Side-chain swaps in a minibinder against PTS lactose/cellobiose transporter subunit IIA

The target is PTS lactose/cellobiose transporter subunit IIA from Eubacteriales.

Target sequence: MTLEELNGQAMEMIVHSGNGRNMLNQALDALYDGDEETYEAKMTEAKKEMQTAHAAQTKVLQETITDPEAKPDILFTHAQDTLMTVMSEINTARHLAKIMKKLKEIANGK

Starting binder sequence: SPRDKGLDEVLQEFLKLFANFVSKEEAKAVEKEIKEKTEGFSALDRLIEGLKIMKRSLEKEAESASPNRRIGINQMIKVLKALIKVIEAKQ

This is the structural model for those sequences.
Amino acid sequence: MTLEELNGQAMEMIVHSGNGRNMLNQALDALYDGDEETYEAKMTEAKKEMQTAHAAQTKVLQETITDPEAKPDILFTHAQDTLMTVMSEINTARHLAKIMKKLKEIANGK
Amino acid sequence: SPRDKGLDEVLQEFLKLFANFVSKEEAKAVEKEIKEKTEGFSALDRLIEGLKIMKRSLEKEAESASPNRRIGINQMIKVLKALIKVIEAKQ
């Protein structure tokens, strides 16, 4: 993989992770507003963006991971950080959604 | 009661989520603070106070977080603020 190709994949990771985070923010706004349908749609869109970002990461890792002389590229390092951070945010949002659903059930059981 | 047990379980689930944003030491300190400050509280008041303590800890964490982490922490702070307000209004 050339440096140009590596940088292209790193940019794909950054762009699609950013799109995923935008969809997640919309999902969280919907969750707070009680709009479960929009929440699920935006989480599905976020997942699709993260799948694309992950595919780009996998391609880089498959083509470079066996090189013991590999040094961290700053752009790829940033791309990995962004991807992993957004994945963590998505997982947290899923847990929050479950908790908020439970709170609604408790409140409605009054 | 079933309602009180459910509310305590919700607090424990929030503590698990919160632990992902701070050090292990800070998570333990916050759990201890919640237990100490909410002795004798109702389950609802304990949840409210616990959410407030966690929010304050996240606000401190955001000050030193990397840009990517700060975005996620600030989202959680916004959610906790809104939730506290809704729960308090229903008392």

All structures and binding effects here are computed, not measured, and may be mistaken.

1. Q: The starting binder is the first template, the design to beat. Does p.Ile71Pro, in helix 4, leave predicted binding unchanged? A: Yes, essentially unchanged, so the template stays. Proline rests against target Arg21 as isoleucine does. Binder Glu13 gains a hydrogen bond to target His95, while binder Asn68 loses one to target Arg21 and its contact with target Thr85. Proline often disrupts helices, but its nonpolar ring seems an adequate substitute here.

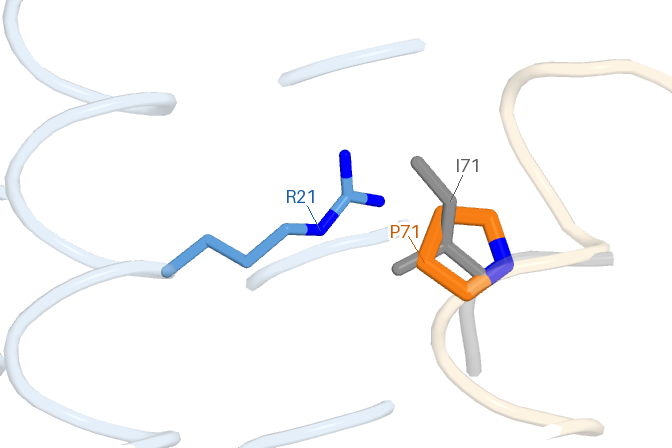
The p.Ile71Pro swap beside target Arg21, with the old side chain gray, the new one orange and the target blue. Only one of the repeated predictions is pictured each time, with dashes for its possible hydrogen bonds; the discussion ignores those that don't recur across predictions.

2. Q: True or false: the p.Arg3Ala + p.Leu17Lys candidate is predicted to bind less tightly than the template. A: True, and both swaps are dropped. In the template's helix 1, Arg3 touches target Ile106, and Leu17 sits among target Thr92, His95, Leu96 and Ile99. The candidate has no reliable bound structure to compare. Burying a charged lysine in that largely nonpolar patch is a plausible cost, but neither swap is tested alone.

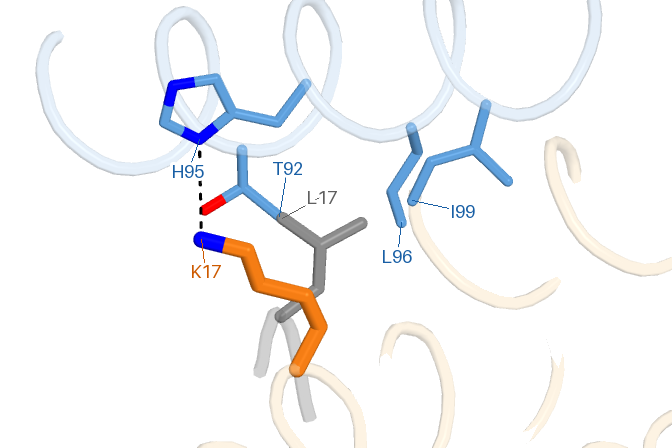
The p.Leu17Lys swap with target Thr92, His95, Leu96 and Ile99.

3. Q: Is predicted binding better after p.Phe14Val, or not? A: Better, yes, and this candidate becomes the template. In helix 1, phenylalanine contacts target Leu96 and Ile99, whereas valine reaches only Ile99. Binder Met76, Lys78 and Leu83 now meet target Leu96, Leu28 and Met100, respectively. Removing the ring may let helix 4 settle closer, outweighing the contacts that binder Val10, Leu17 and Asn68 lose with target Leu103, Thr92 and Asp81.

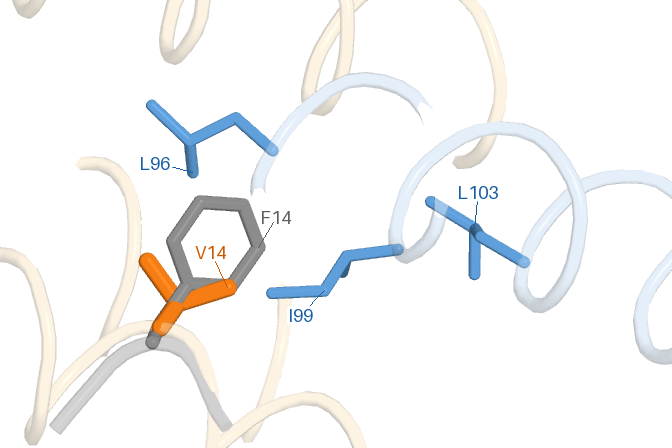
The p.Phe14Val swap with target Leu96, Ile99 and Leu103.

4. Q: Does p.Leu83Thr leave modelled binding unchanged? A: No, it goes down, and the template keeps leucine. Either side chain at this helix 4 position touches target Met100. Target Leu103 gains a contact with binder Val10 but loses one with binder Val86. Threonine is polar and branches right beside the backbone, so it may fit awkwardly against this hydrophobic stretch of the target.

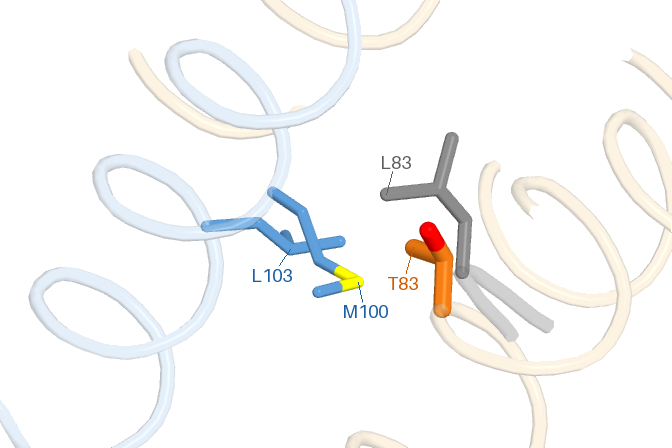
The p.Leu83Thr swap with target Met100 and Leu103.

5. Q: True or false: the p.Leu83Arg candidate is expected to bind less tightly than the template. A: True, far less tightly, and it is set aside. Leucine lies against target Met100, but with arginine the binder cannot be placed on the target with any certainty. The likely reason is that a long, charged side chain finds neither room nor enough water in these nonpolar surroundings.

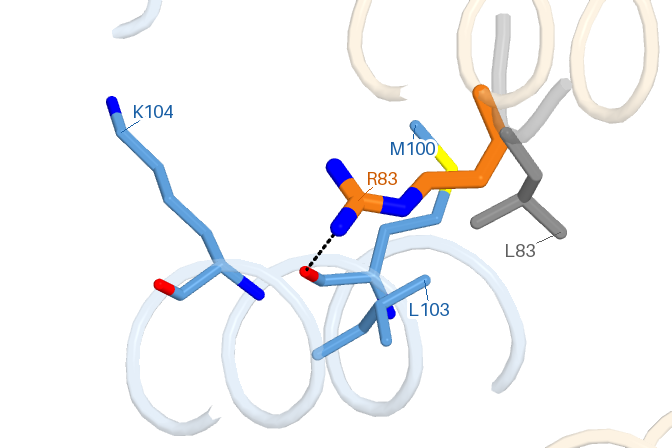
The p.Leu83Arg swap with target Met100, Leu103 and Lys104.

6. Q: Is computed binding better after p.Ile87Ala, or not? A: Far better, and Ala87 enters the template. Isoleucine in helix 4 presses on target Leu103, which alanine only grazes. Further along the interface, binder Gln75 gains a hydrogen bond to target Glu89. These modest changes do not fully explain so large a gain. Perhaps isoleucine crowds the site, and trimming it lets the whole helix sit better.

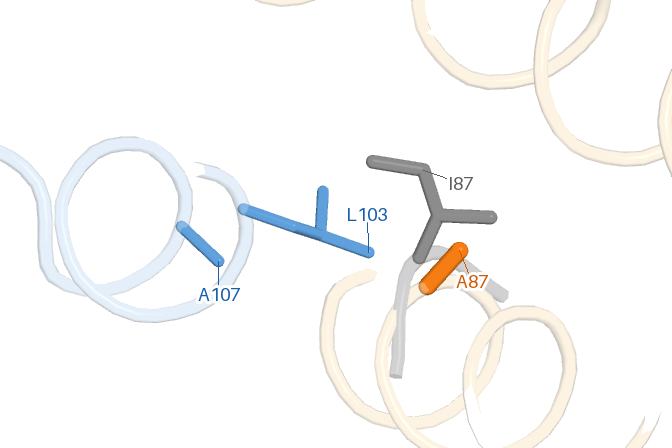
The p.Ile87Ala swap with target Leu103 and Ala107.

7. Q: Does p.Lys85Glu leave predicted binding unchanged? A: No, it falls, so Lys85 stays. This helix 4 lysine lies against target Tyr32 and hydrogen bonds to its backbone. Glutamate still touches and hydrogen bonds to that tyrosine, but it cannot donate to a backbone carbonyl, and nearby target Asp33 may repel it. Target Glu89 also trades its hydrogen bond with binder Gln75 for one with the backbone of binder Gly72.

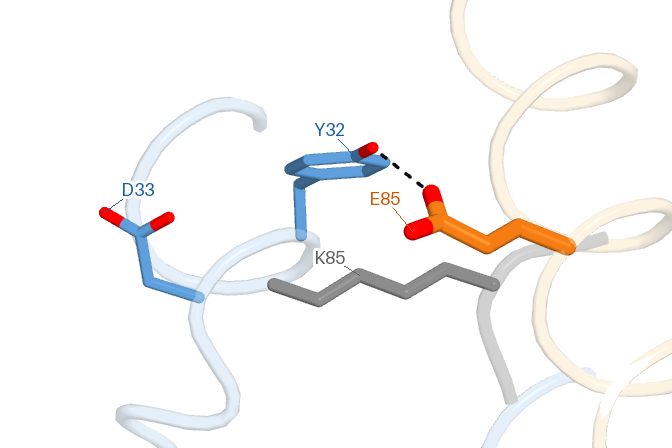
The p.Lys85Glu swap with target Tyr32 and Asp33.

8. Q: True or false: the p.Lys85Phe candidate has weaker modelled binding than the template. A: True, much weaker, and lysine is kept. Phenylalanine gives up the hold on target Tyr32 and finds no lasting contact in its place. Binder Gln75 picks up target Leu24 but again yields its bond with target Glu89 to binder Gly72. Both swaps at position 85 suggest that the site favors lysine's flexible stem and positive, hydrogen-donating tip.

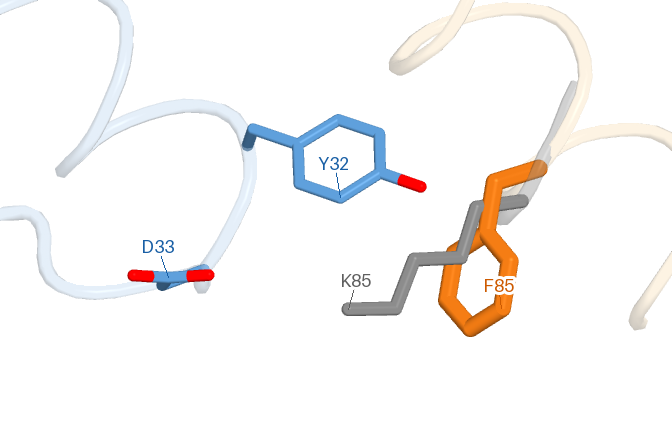
The p.Lys85Phe swap with target Tyr32 and Asp33.

9. Q: Is predicted binding better after p.Glu13Leu + p.Lys90Met, or not? A: Not better; it is about the same, and the template stands. In helix 1, Leu13 still touches target Ile99 but lacks glutamate's salt bridge to target Lys102. In helix 4, Met90 loses lysine's hydrogen bond to target Asn108, keeps target Ala107 and adds target Leu103 and Ile106. Binder Val79 also reaches target Leu31. Nonpolar gains may offset polar losses, or neither swap may matter much.

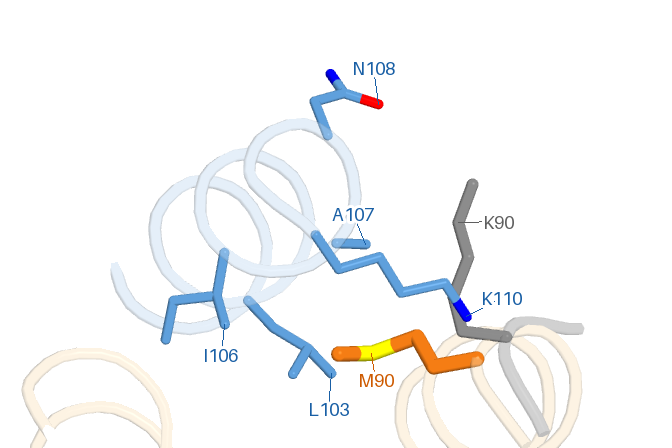
The p.Lys90Met swap with target Leu103, Ile106, Ala107, Asn108 and Lys110.

10. Q: Does p.Leu83Gly leave computed binding unchanged? A: Yes, roughly, and the template retains leucine. Where leucine packs against target Met100, glycine hardly reaches target Met100 or Leu103. Binder Val10 and Leu47 move onto target Leu103 and binder Val79 onto target Leu31, while binder Val14 and Val86 lose target Ile99 and Met100. Such repacking may compensate for the gap. An absent side chain seems less costly here than an ill-fitting one, although threonine and arginine are tested on an earlier template.

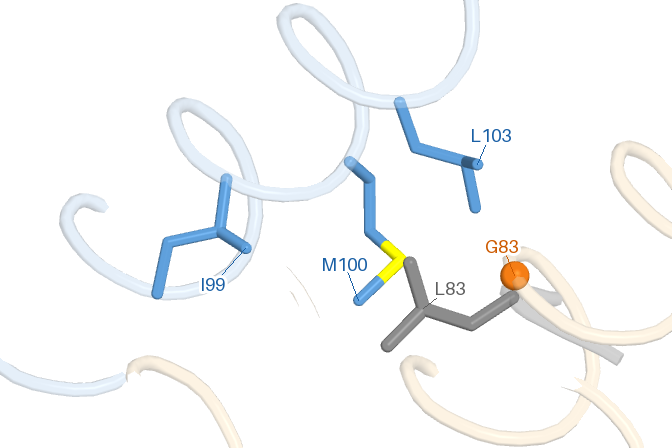
The p.Leu83Gly swap with target Ile99, Met100 and Leu103.

11. Q: True or false: the p.Leu7Val candidate is predicted to bind less tightly than the template. A: False; the two are roughly equal, and the swap is not kept. Leucine in helix 1 rests on target Ile106, which the shorter valine only brushes. Binder Val10, Leu47 and Asn68 gain contacts with target Ile99, Leu103 and Arg21, respectively, while binder Gln75 parts from target Glu89. Close packing from position 7 appears dispensable.

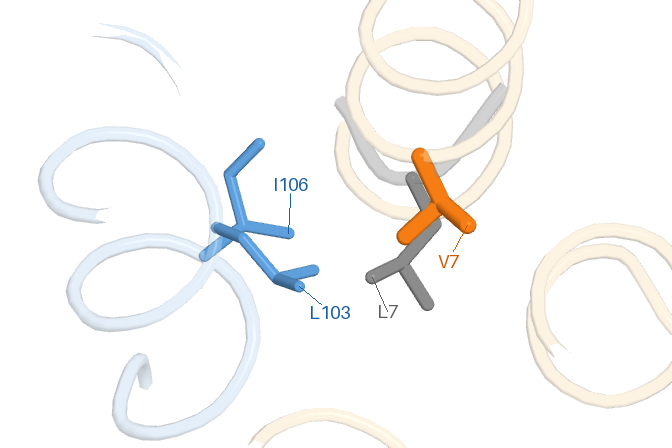
The p.Leu7Val swap with target Leu103 and Ile106.

12. Q: Is modelled binding better after p.Asn68Asp + p.Lys90Met, or not? A: Better, yes, and both swaps join the template. At one end of helix 4, Asp68 turns a hydrogen bond with target Arg21 into a salt bridge. At the other, Met90 gives up the bond to target Asn108 and lies across target Leu103, Ile106 and Ala107. Each suits its surroundings chemically. The even result with Met90 in candidate 9 hints that Asp68 matters, but neither swap is isolated.

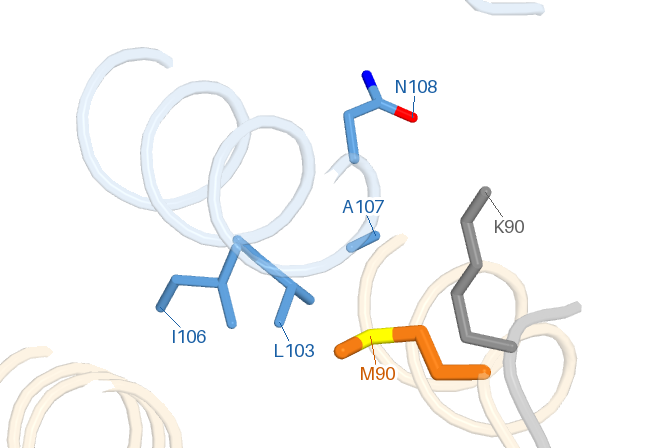
The p.Lys90Met swap with target Leu103, Ile106, Ala107 and Asn108.

13. Q: Does p.Ala82Val + p.Met90Tyr leave predicted binding unchanged? A: No, it drops, and neither helix 4 swap is kept. Val82 adds target Leu31 and Met100 to alanine's contact with target Tyr32. Tyr90 leaves target Leu103 and Ile106 to lie against target Lys104, Ala107 and Asn108, hydrogen bonding to the last. Valine may crowd the interface, or tyrosine may cover the nonpolar patch poorly; this pairing cannot separate the two.

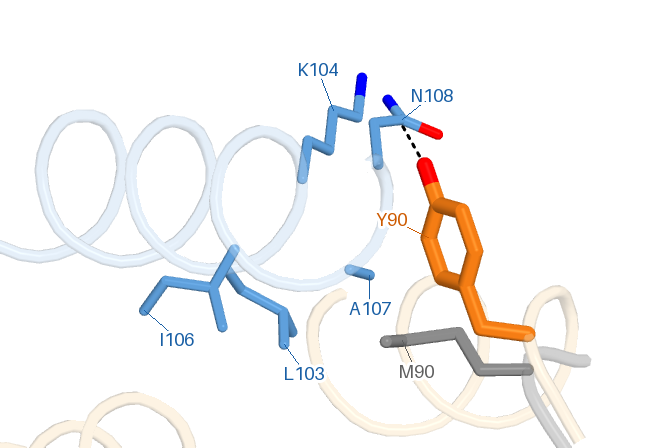
The p.Met90Tyr swap with target Leu103, Lys104, Ile106, Ala107 and Asn108.

14. Q: True or false: the p.Glu9Ser + p.Gln75Arg candidate is expected to bind less tightly than the template. A: True, so the template stands. In helix 1, Ser9 reduces a salt bridge with target Lys102 to a hydrogen bond. In helix 4, Arg75 keeps target Asn25 and Leu28 and forms a salt bridge with target Glu89, glutamine's hydrogen-bond partner. Binder Lys78 shifts from target Leu28 to Tyr32, and binder Leu83 gains packing, but binder Asp68 and Ile71 both lose target Arg21. The new salt bridge may cost more nearby than it earns, though either swap could be responsible.

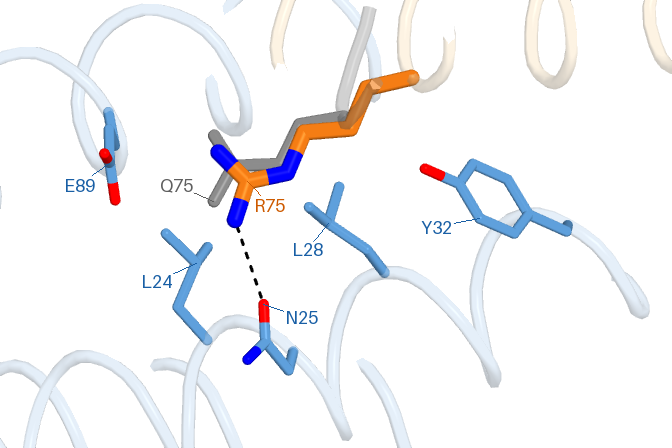
The p.Gln75Arg swap with target Leu24, Asn25, Leu28, Tyr32 and Glu89.

15. Q: Is computed binding better after p.Leu7Ser, or not? A: Not. It is worse, and Leu7 stays. Serine loses most of leucine's contact with target Ile106, but so does valine in candidate 11 without penalty, so that loss alone is no explanation. Position 7 may need nonpolar character, perhaps to keep helix 1 seated against the rest of the binder.

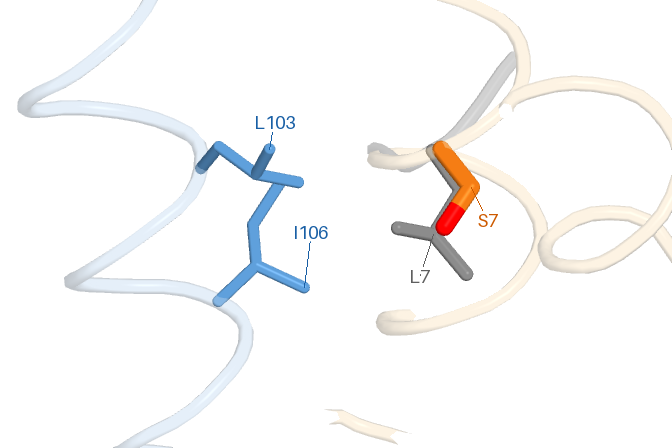
The p.Leu7Ser swap with target Leu103 and Ile106.

16. Q: Does p.Ile71Asp leave modelled binding unchanged? A: No, it goes down, and isoleucine remains. Aspartate preserves the contact with target Arg21 and even adds a salt bridge to it, so the contacts do not account for the decline. Another negative charge near binder Asp68 and target Glu89 may be unfavorable. A preference for nonpolar side chains would also fit the tolerance of proline here.

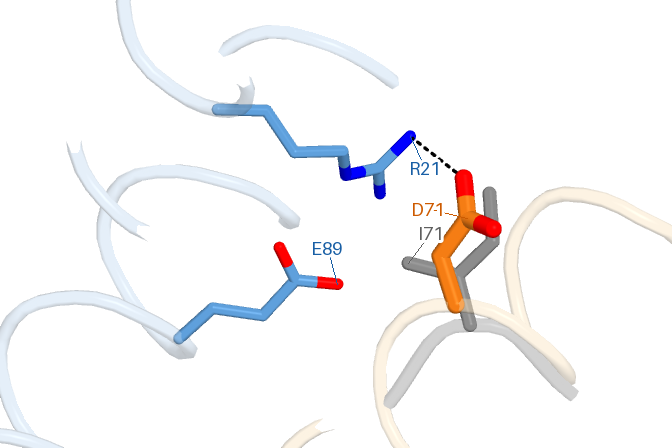
The p.Ile71Asp swap with target Arg21 and Glu89.

17. Q: True or false: the p.Glu9Gly + p.Ala82Val candidate has weaker predicted binding than the template. A: True, and both swaps are discarded. Gly9 loses the salt bridge to target Lys102 and makes no stable contact. Val82 keeps target Tyr32 and adds target Met100, while binder Gln75 loses its bond to target Glu89 and binder Lys78 leaves target Leu28. Lost charge pairing or added bulk could explain this, but neither position is ever changed alone.

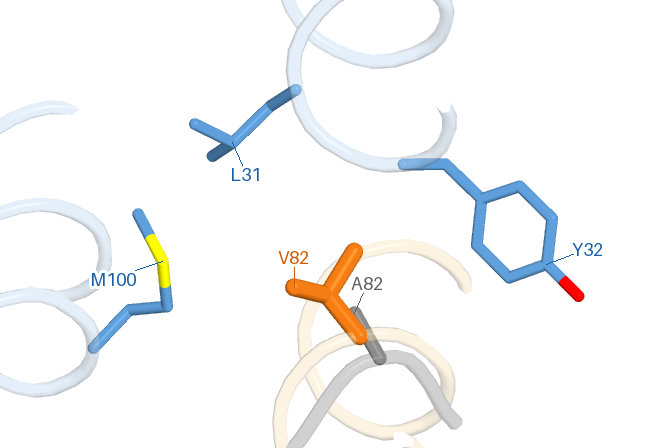
The p.Ala82Val swap with target Leu31, Tyr32 and Met100.

18. Q: Is predicted binding better after p.Arg3Leu + p.Leu83Val, or not? A: Not. It is far worse, and the template is unchanged. Leu3 settles on target Ile106, which arginine only skims, Val83 keeps leucine's contact with target Met100, and binder Val79 gains target Leu28. None of this explains the fall. Valine branches beside the backbone like the unfavorable threonine at position 83, which suggests a shape problem, though Leu3 may also be at fault.

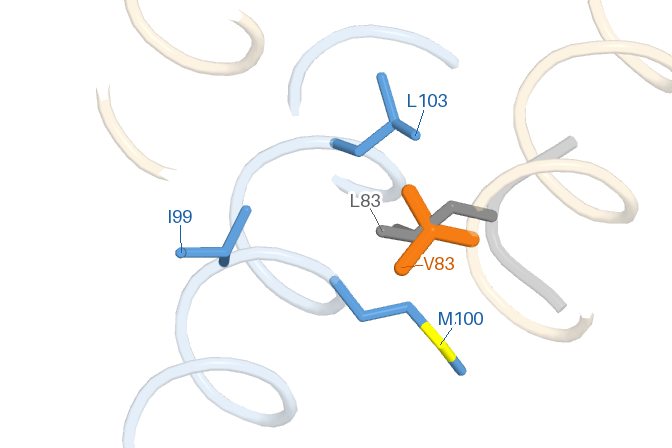
The p.Leu83Val swap with target Ile99, Met100 and Leu103.

19. Q: Does p.Val79Gly leave computed binding unchanged? A: No, it goes up, and this candidate becomes the template. Valine in the middle of helix 4 bears on target Leu96, which glycine scarcely reaches. In exchange, binder Leu17 regains target Thr92 and binder Leu83 adds target Ile99. Glycine usually costs helix stability, but here the missing bulk may allow the two proteins a closer approach.

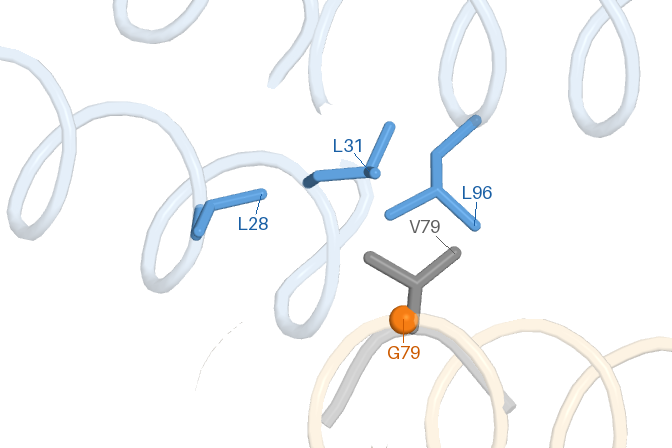
The p.Val79Gly swap with target Leu28, Leu31 and Leu96.

The best design overall is candidate 19, which carries p.Phe14Val + p.Asn68Asp + p.Val79Gly + p.Ile87Ala + p.Lys90Met. It is predicted to bind far better than the start, and its interface is modelled with confidence.

Final binder sequence: SPRDKGLDEVLQEVLKLFANFVSKEEAKAVEKEIKEKTEGFSALDRLIEGLKIMKRSLEKEAESASPDRRIGINQMIKGLKALIKVAEAMQ

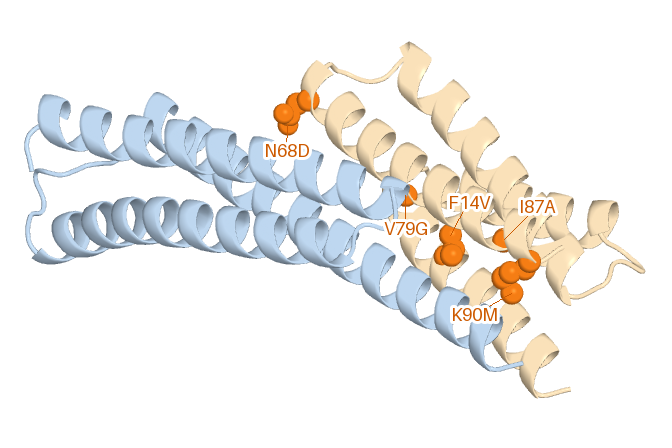
The whole final complex, with the target pale blue, the binder pale orange and the side chains that differ from the start as orange spheres.

The predictions favor a binder whose helices 1 and 4 cover the target's largely nonpolar stripe from Thr92 to Ala107. Binder Leu7, Val14, Leu17, Phe21, Met76, Leu83, Val86 and Met90 supply the hydrophobic surface. Less bulk is favored at positions 14, 79 and especially 87, where valine, glycine and alanine each improve predicted binding as single swaps.

Around that core, the favored design matches polar partners. Binder Glu9 and Glu13 pair with target Lys102, binder Asp68 with target Arg21, and binder Lys78 with target Asp29. Binder Gln75 hydrogen bonds to target Asn25 and Glu89, and binder Lys85 holds target Tyr32.

The predictions disfavor serine at binder position 7, aspartate at 71, threonine or arginine at 83, and glutamate or phenylalanine at 85. On the weaker evidence of paired swaps, they also caution against losing Glu9 or introducing Lys17, Arg75, Val82, Val83 or Tyr90. An added contact or salt bridge does not reliably improve predicted binding to this target, so each swap is best judged by how the whole interface responds.